A phenylalanine on a helix of the guanine nucleotide exchange factor MSS4 was the landmark of this binding site, with side chains of a 94-residue minibinder gathered around it. All structures here were predicted, and every verdict on binding was computed from them rather than measured.

Target sequence: MLDTSSVVSEGQNKSVVKCPHCDSQILSPQSATLLSQAHPLPTPTQPKEQQSPITEDLGEWWVVDDMFTFDNIGFSHTVGTTKYLVCADCERGPLGWHDNTSKKSYVALARVKHV

Starting binder: NNNNEEKDVIIIIIIIIIYIIILDLYLKGEISEDEVRKAKLAAIRDIFRNVSLKSPKVRKGKRLLMEVFASDLTPEDVKEDLKKLIKMAKELKQ

Predicted structure:
Amino acid sequence: MLDTSSVVSEGQNKSVVKCPHCDSQILSPQSATLLSQAHPLPTPTQPKEQQSPITEDLGEWWVVDDMFTFDNIGFSHTVGTTKYLVCADCERGPLGWHDNTSKKSYVALARVKHV
Amino acid sequence: NNNNEEKDVIIIIIIIIIYIIILDLYLKGEISEDEVRKAKLAAIRDIFRNVSLKSPKVRKGKRLLMEVFASDLTPEDVKEDLKKLIKMAKELKQ
């Protein structure tokens, strides 16, 4: 279980953020701001039958105001005003979501590594 | 002007030009939305692996590419993005 205090310094990510699957770098230290707020994110494993995605409520996010900040993040699919974020190297995710209205991106602490 | 910084600017220009071609093919119906998505991911990987962000020109180019990659693929958005990309490529060559 992740101890959030061990990865946060002055409201920002203390550590490098990496893809949990292929170890690709997503964010440099001190490049994102912690947000504690419940929001659903689709699970990495989707149902075999065609139906609505299964989601999980996650409560802690790295907020990134400018897409320039990301090292290796890409978009998978758009649902309404939301784009889901994937690792650009291995294409796995979702690691987070991007709001087309606010232009902010949210990377789930539970879906990444902290180094 | 050192050789590595000029190389980085050239790589960014090439990535911009390739994406212009990708978007033009998309407007013509010659490639799919999924092929555009994969081209974006390939460009992001190339920047991270091969480009140093020391040069202001390189940083400006990356910023535009990431903003454009976040756009929807409506005809209107694609046409506006093409204008921005062409303008940036010309600016970086100066």

That phenylalanine was the target's Phe68, met by Arg59, Lys62, Arg63 and Met66 of binder helix 3. Binder helix 2 lay across the target's Asn72, Gly74 and Ala88 and directed arginines toward its acidic Asp89 and Glu91. Each mutant was made from the best design so far, called the parent sequence, and compared with it. All mutations were in the binder.

## Mutant 1: positions 48 and 62

Phe48Val + Lys62Ala made predicted binding far weaker. In the parent sequence, Phe48 on helix 2 rested against the target's Gln25, Asp71 and Asn72, while Lys62 on helix 3 hydrogen-bonded to the backbone of target Phe68 and Phe70. The mutant could not be placed reliably on the target, so its contacts could not show which mutation was responsible.

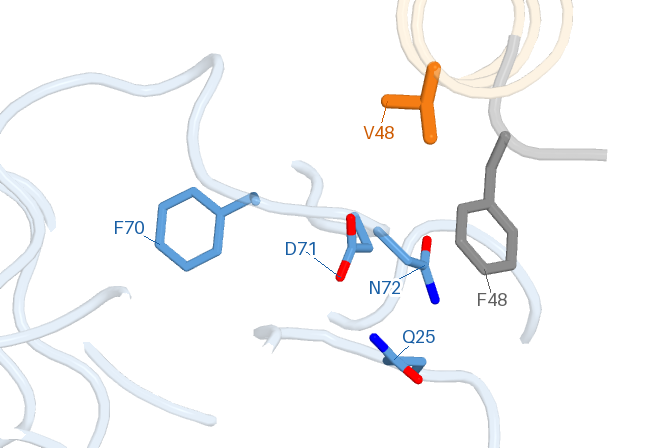
Phe48Val is shown with the old side chain in gray, the new one in orange and target Gln25, Phe70, Asp71 and Asn72 in blue. Here and below, any dashes link polar atoms that lie close in one sampled model; the discussion ignores those that don't recur across predictions.

## Mutant 2: position 48

Phe48Ser was predicted to boost binding. The serine gave up the ring's packing and formed a hydrogen bond to target Asn72, while binder Ile44 lost touch with that asparagine and binder Met66 with target Phe68. A small hydroxyl side chain probably suited this polar patch better than a bulky aromatic one. This mutant became the parent sequence.

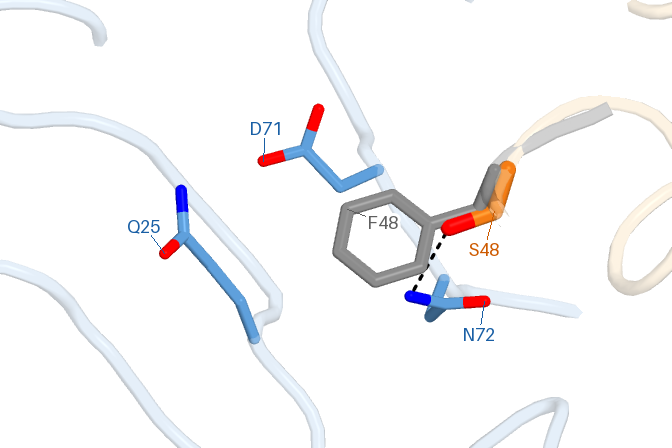
Phe48Ser is shown beside target Gln25, Asp71 and Asn72.

## Mutant 3: positions 59 and 72

With Arg59Phe + Asp72Leu, predicted affinity was much lower. On helix 3, Phe59 leaned on target Phe68 as the arginine had. In a binder loop, Asp72 had made a salt bridge to target Lys83 and a hydrogen bond to target Asn100, whereas leucine only lay against Asn100.

Binder Lys40 also came close to the like charge of target Lys83, and the hydrogen bonds from Ser48 to target Asn72 and from Lys62 to target Phe68 disappeared. Losing these polar pairings may have been costly, although the two mutations were not separated.

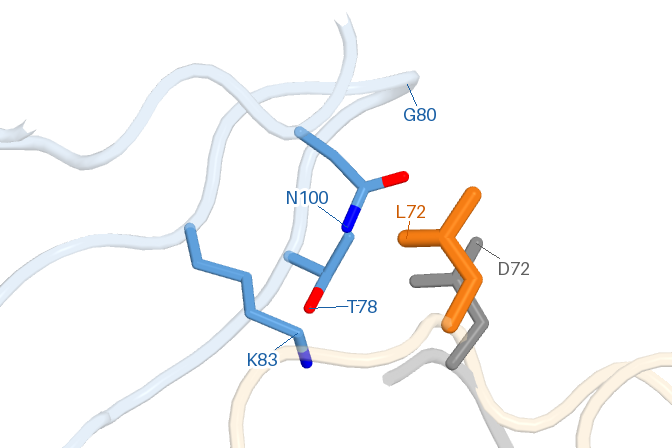
Asp72Leu is shown with target Thr78, Gly80, Lys83 and Asn100.

## Mutant 4: positions 44 and 63

Ile44Tyr + Arg63Leu was far inferior by the score. Tyr44 on helix 2 kept the isoleucine's contact with target Ala88. On helix 3, Leu63 touched target Phe75, abandoning the arginine's salt bridge to target Asp66 and its contact with Phe68. Binder Lys62 again lost its bond to the Phe68 backbone. The added bulk at 44, the missing charge at 63 or both could have been responsible.

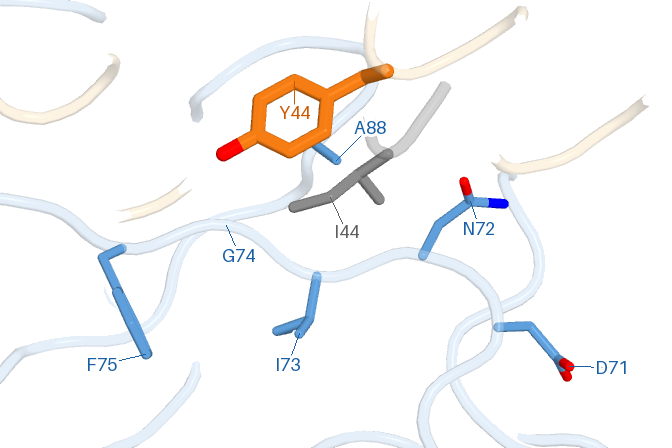
Ile44Tyr is shown with the target stretch from Asp71 to Phe75 and target Ala88.

## Mutant 5: positions 40 and 63

Predicted binding was stronger with Lys40Arg + Arg63Lys. Neither side chain at position 40, on helix 2, made lasting contact with the target. Lys63 preserved the salt bridge to target Asp66 but no longer rested on Phe68.

Elsewhere, binder Arg37, Ile44 and Ala70 gained contacts with target His77, Asn72 and Met67, respectively, while salt bridges from Arg37 to target Glu91 and from Asp72 to target Lys83 were lost. The helices may have settled more snugly, but neither mutation could be credited alone. Both joined Phe48Ser in the parent sequence.

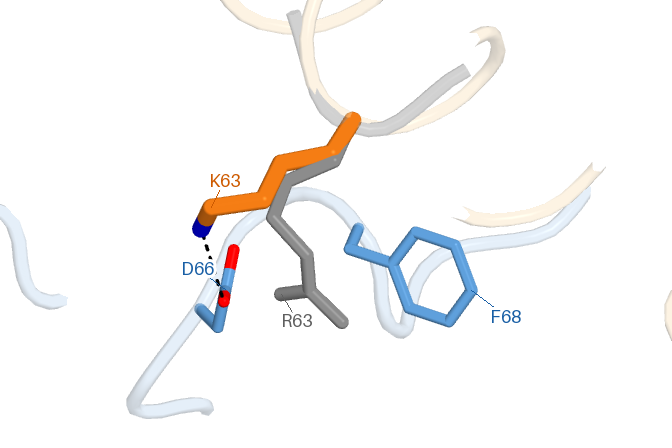
Arg63Lys is shown next to target Asp66 and Phe68.

## Mutant 6: position 45

Arg45Gly was predicted to be tolerated, with essentially no change in binding. The arginine on helix 2 had lain against target Ala88 and Asp89, hydrogen-bonding to the backbone of the first and forming a salt bridge with the second. Glycine only grazed target Asn72 and Asp89. The arginine's contacts apparently brought little net benefit, as can happen when charged groups must shed water to pair. The parent sequence kept Arg45.

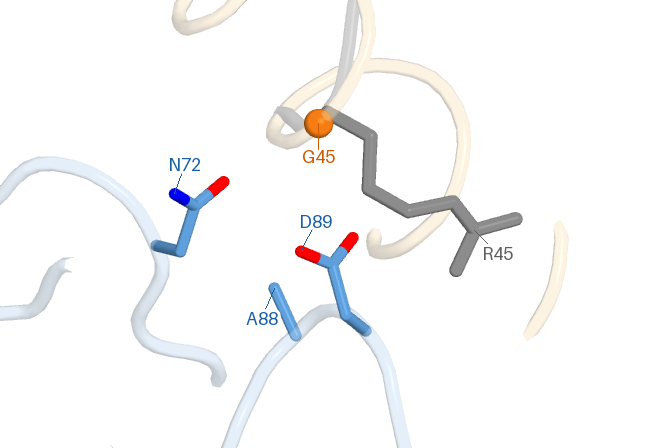
Arg45Gly is shown with target Asn72, Ala88 and Asp89.

## Mutant 7: positions 41 and 44

Leu41His + Ile44Thr was predicted to diminish binding. His41 retained the leucine's contacts with target Ala88 and Glu91 and added a hydrogen bond to Glu91. Thr44 still reached target Ala88 but no longer Asn72. Both mutations made this face of helix 2 more polar, and the new bond may not have repaid the loss of hydrophobic cover around the target's alanine.

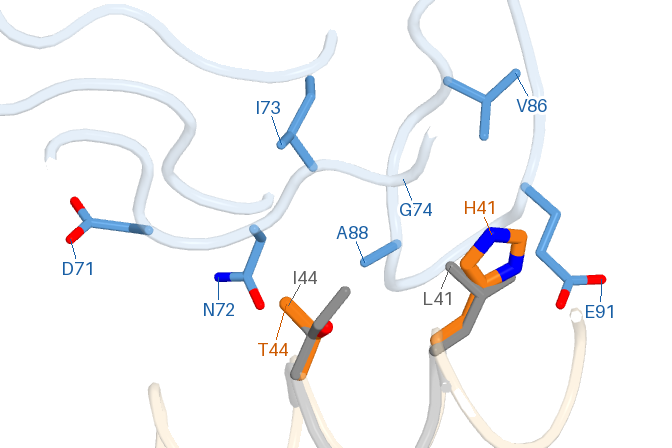
Leu41His + Ile44Thr is shown with target residues including Asn72, Val86, Ala88 and Glu91.

## Mutant 8: position 37

Arg37Lys lowered predicted affinity. The arginine on helix 2 had rested against target His77, whereas lysine merely brushed Ser76 and His77. Binder Asp72 regained its salt bridge to target Lys83, but that did not compensate. Arginine's longer reach and flat guanidinium group probably fitted the histidine ring better.

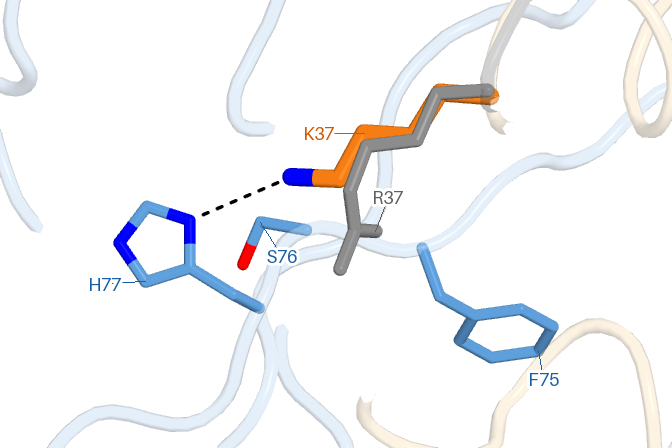
Arg37Lys is shown near target Phe75, Ser76 and His77.

## Mutant 9: position 72

Asp72Asn was inferior by the score. The binder's aspartate had hydrogen-bonded to both the backbone and the side chain of target Thr78, and its replacement bonded to target Lys83 instead. Nearby, binder Ala70 lost its contact with target Met67 and its backbone hydrogen bond to Lys83. Since the two side chains were similar in size, the carboxylate itself seemed to help hold this loop in place.

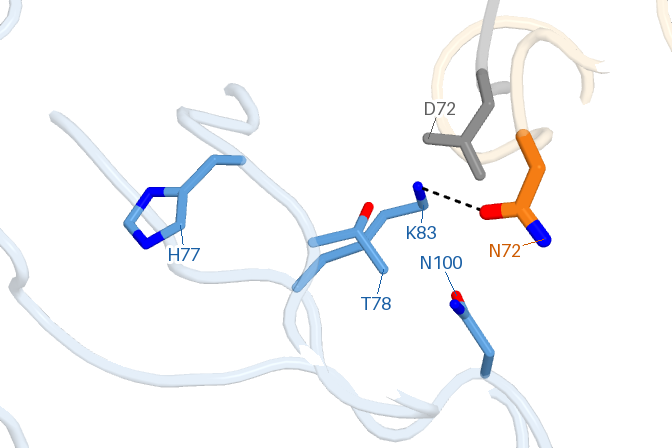
Asp72Asn is shown among target His77, Thr78, Lys83 and Asn100.

## Mutant 10: position 49

Arg49Glu left predicted binding about the same. The arginine on helix 2 had formed a salt bridge with target Asp89, and the glutamate found no regular partner. Tolerance of a full charge reversal suggested that this bridge was peripheral. The mutation was not carried forward.

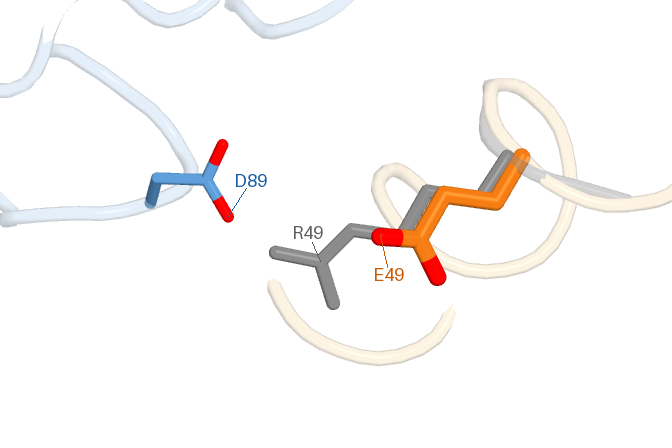
Arg49Glu is shown with target Asp89.

## Mutant 11: position 45

Predicted binding was weaker with Arg45His. Histidine touched and hydrogen-bonded to target Asp89 but lacked the arginine's salt bridge and its hold on target Ala88. Binder Arg49 also lost its bridge to Asp89. These losses did not readily explain the result, because Arg45Gly and Arg49Glu had each given up some of the same contacts at no evident cost.

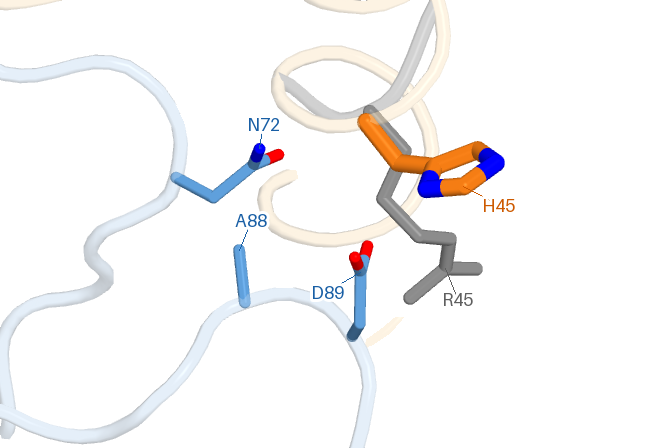
Arg45His is shown beside target Asn72, Ala88 and Asp89.

## Mutant 12: position 62

Lys62Ala was predicted to be severely damaging. The lysine had lain along target Phe68 and hydrogen-bonded to the backbone of Phe68 and Phe70, while alanine scarcely reached Phe68. Binder Ile44 and Ser48 also lost target Asn72, and Met66 lost target Met67.

A lysine's ammonium group can donate hydrogen bonds to neighboring backbone carbonyls, and here it probably anchored the pose of both helices. Its removal may also have been enough to account for mutant 1.

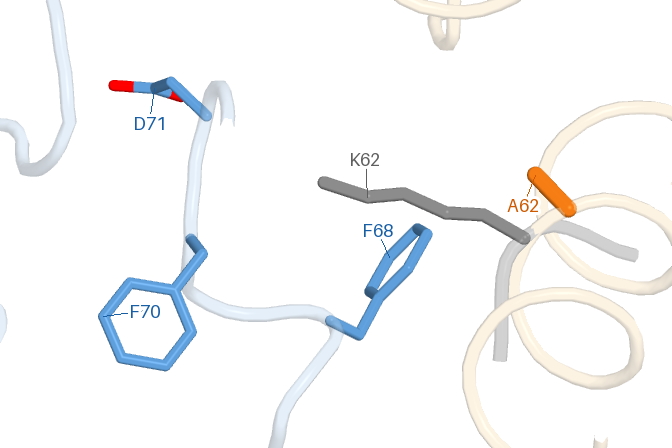
Lys62Ala is shown with target Phe68, Phe70 and Asp71.

## Mutant 13: positions 45 and 63

Arg45Asp + Lys63Ile gave far lower predicted affinity. The binder adopted a different pose, in which Asp45 kept none of the arginine's contacts with target Ala88 and Asp89. Ile63 exchanged the salt bridge to target Asp66 for packing against target Met67, Phe68, Phe70 and Ile73. Repulsion from Asp89 and the attraction of this hydrophobic patch might each have encouraged the shift.

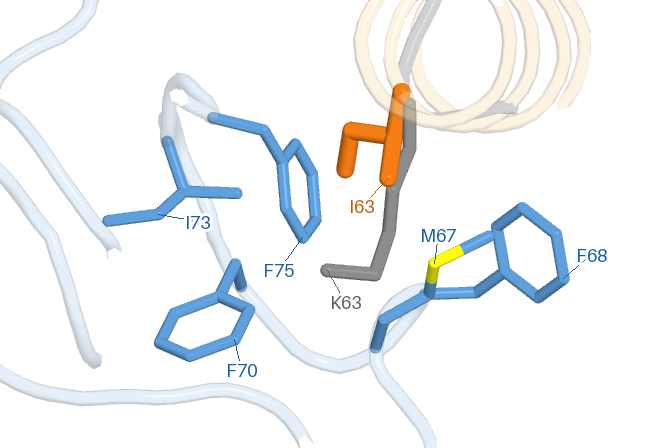
Lys63Ile is shown with target Met67, Phe68, Phe70, Ile73 and Phe75, the old binder superimposed on the new pose.

## Mutant 14: positions 41 and 59

Leu41Asn + Arg59Ile was predicted to diminish binding sharply. Asn41 left the leucine's place on target Ala88 and Glu91 to touch Gly74 and hydrogen-bond to the Phe75 backbone. Ile59 stayed against target Phe68. Binder Lys38 lost its salt bridge to target Glu91, and Arg37 and Ile44 slipped off target His77 and Asn72. As in mutant 7, a polar residue at 41 may have been a poor fit, but the loss of Arg59 could also have mattered.

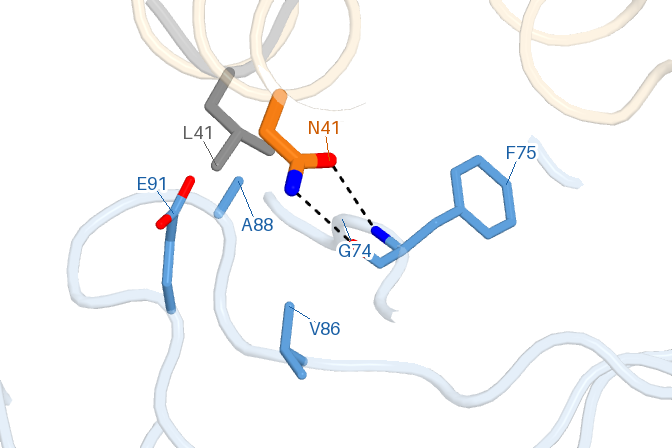
Leu41Asn is shown with target Gly74, Phe75, Val86, Ala88 and Glu91.

## Mutant 15: positions 37 and 66

By the score, Arg37Thr + Met66Trp was greatly inferior. Thr37 touched target Ser76 in place of His77. Trp66 kept the methionine's contact with target Met67, added Phe68 and hydrogen-bonded to the backbone of target Met67 and Phe70. Yet binder Ser48 lost its bond to target Asn72, and Ala70 lost target Met67 and Lys83. The large indole may have displaced its neighbors, though removing Arg37 was also suspect after mutant 8.

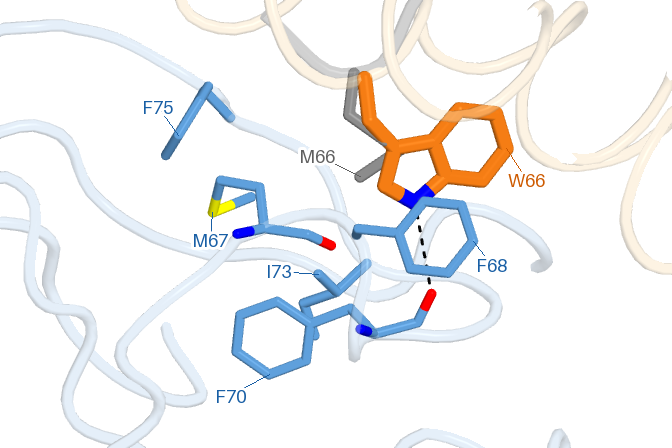
Met66Trp is shown among target Met67, Phe68, Phe70, Ile73 and Phe75.

## Mutant 16: position 44

Ile44Leu made predicted binding much weaker. Isoleucine had sat against target Asn72 and Ala88, whereas leucine only skimmed Ile73, Gly74 and Ala88. The bonds from binder Ser48 to target Asn72, Lys62 to the target Phe68 backbone and Lys63 to target Asp66 were all lost. Because the two side chains are isomers, shape appeared to matter here beyond hydrophobicity.

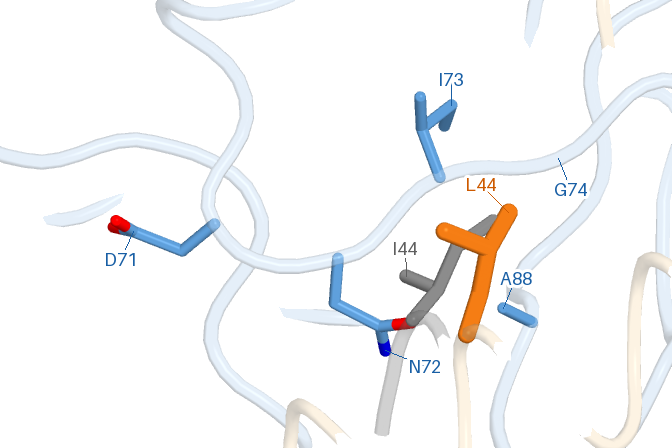
Ile44Leu is shown with target Asp71, Asn72, Ile73, Gly74 and Ala88.

## What the predictions favored

The best design was mutant 5, carrying Lys40Arg + Phe48Ser + Arg63Lys. Its predicted binding was far stronger than that of the starting binder, and its interface was modelled with confidence.

Final binder: NNNNEEKDVIIIIIIIIIYIIILDLYLKGEISEDEVRKARLAAIRDISRNVSLKSPKVRKGKKLLMEVFASDLTPEDVKEDLKKLIKMAKELKQ

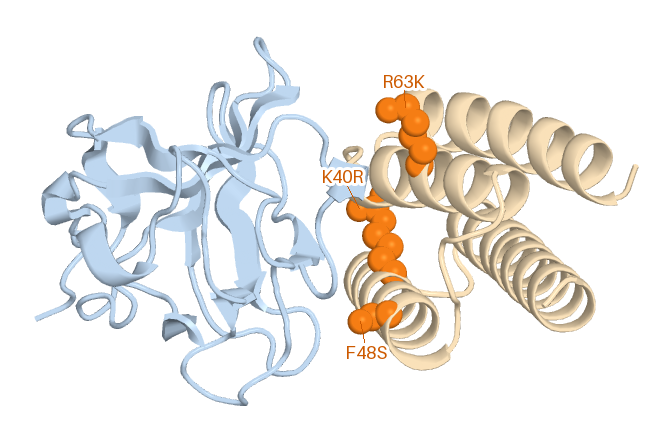
The final complex is shown with the target in pale blue, the binder in pale orange and the side chains that differ from the start as orange spheres.

On binder helix 3, the predictions strongly favored lysine at 62, bonded to the target backbone at Phe68 and Phe70. They also appeared to favor a positive charge at 63 facing target Asp66, with arginine at 59 and methionine at 66, although these positions were only changed in pairs of mutations. In the following loop, aspartate at 72 was preferred beside target Thr78.

On helix 2, the predictions favored isoleucine specifically at 44, a small polar serine at 48 for target Asn72, arginine at 37 against target His77, and probably a hydrophobic leucine at 41 over target Ala88. The salt bridges from 45 and 49 to target Asp89 were individually dispensable, though histidine at 45 was unfavorable.

The changes to avoid, by these predictions, were shortening Lys62, reshaping Ile44, neutralizing Asp72 and probably replacing the charged residues of helix 3 with hydrophobic ones. New local contacts did not rescue predicted binding when the hydrogen bonds of binder Ser48 or Lys62 were lost.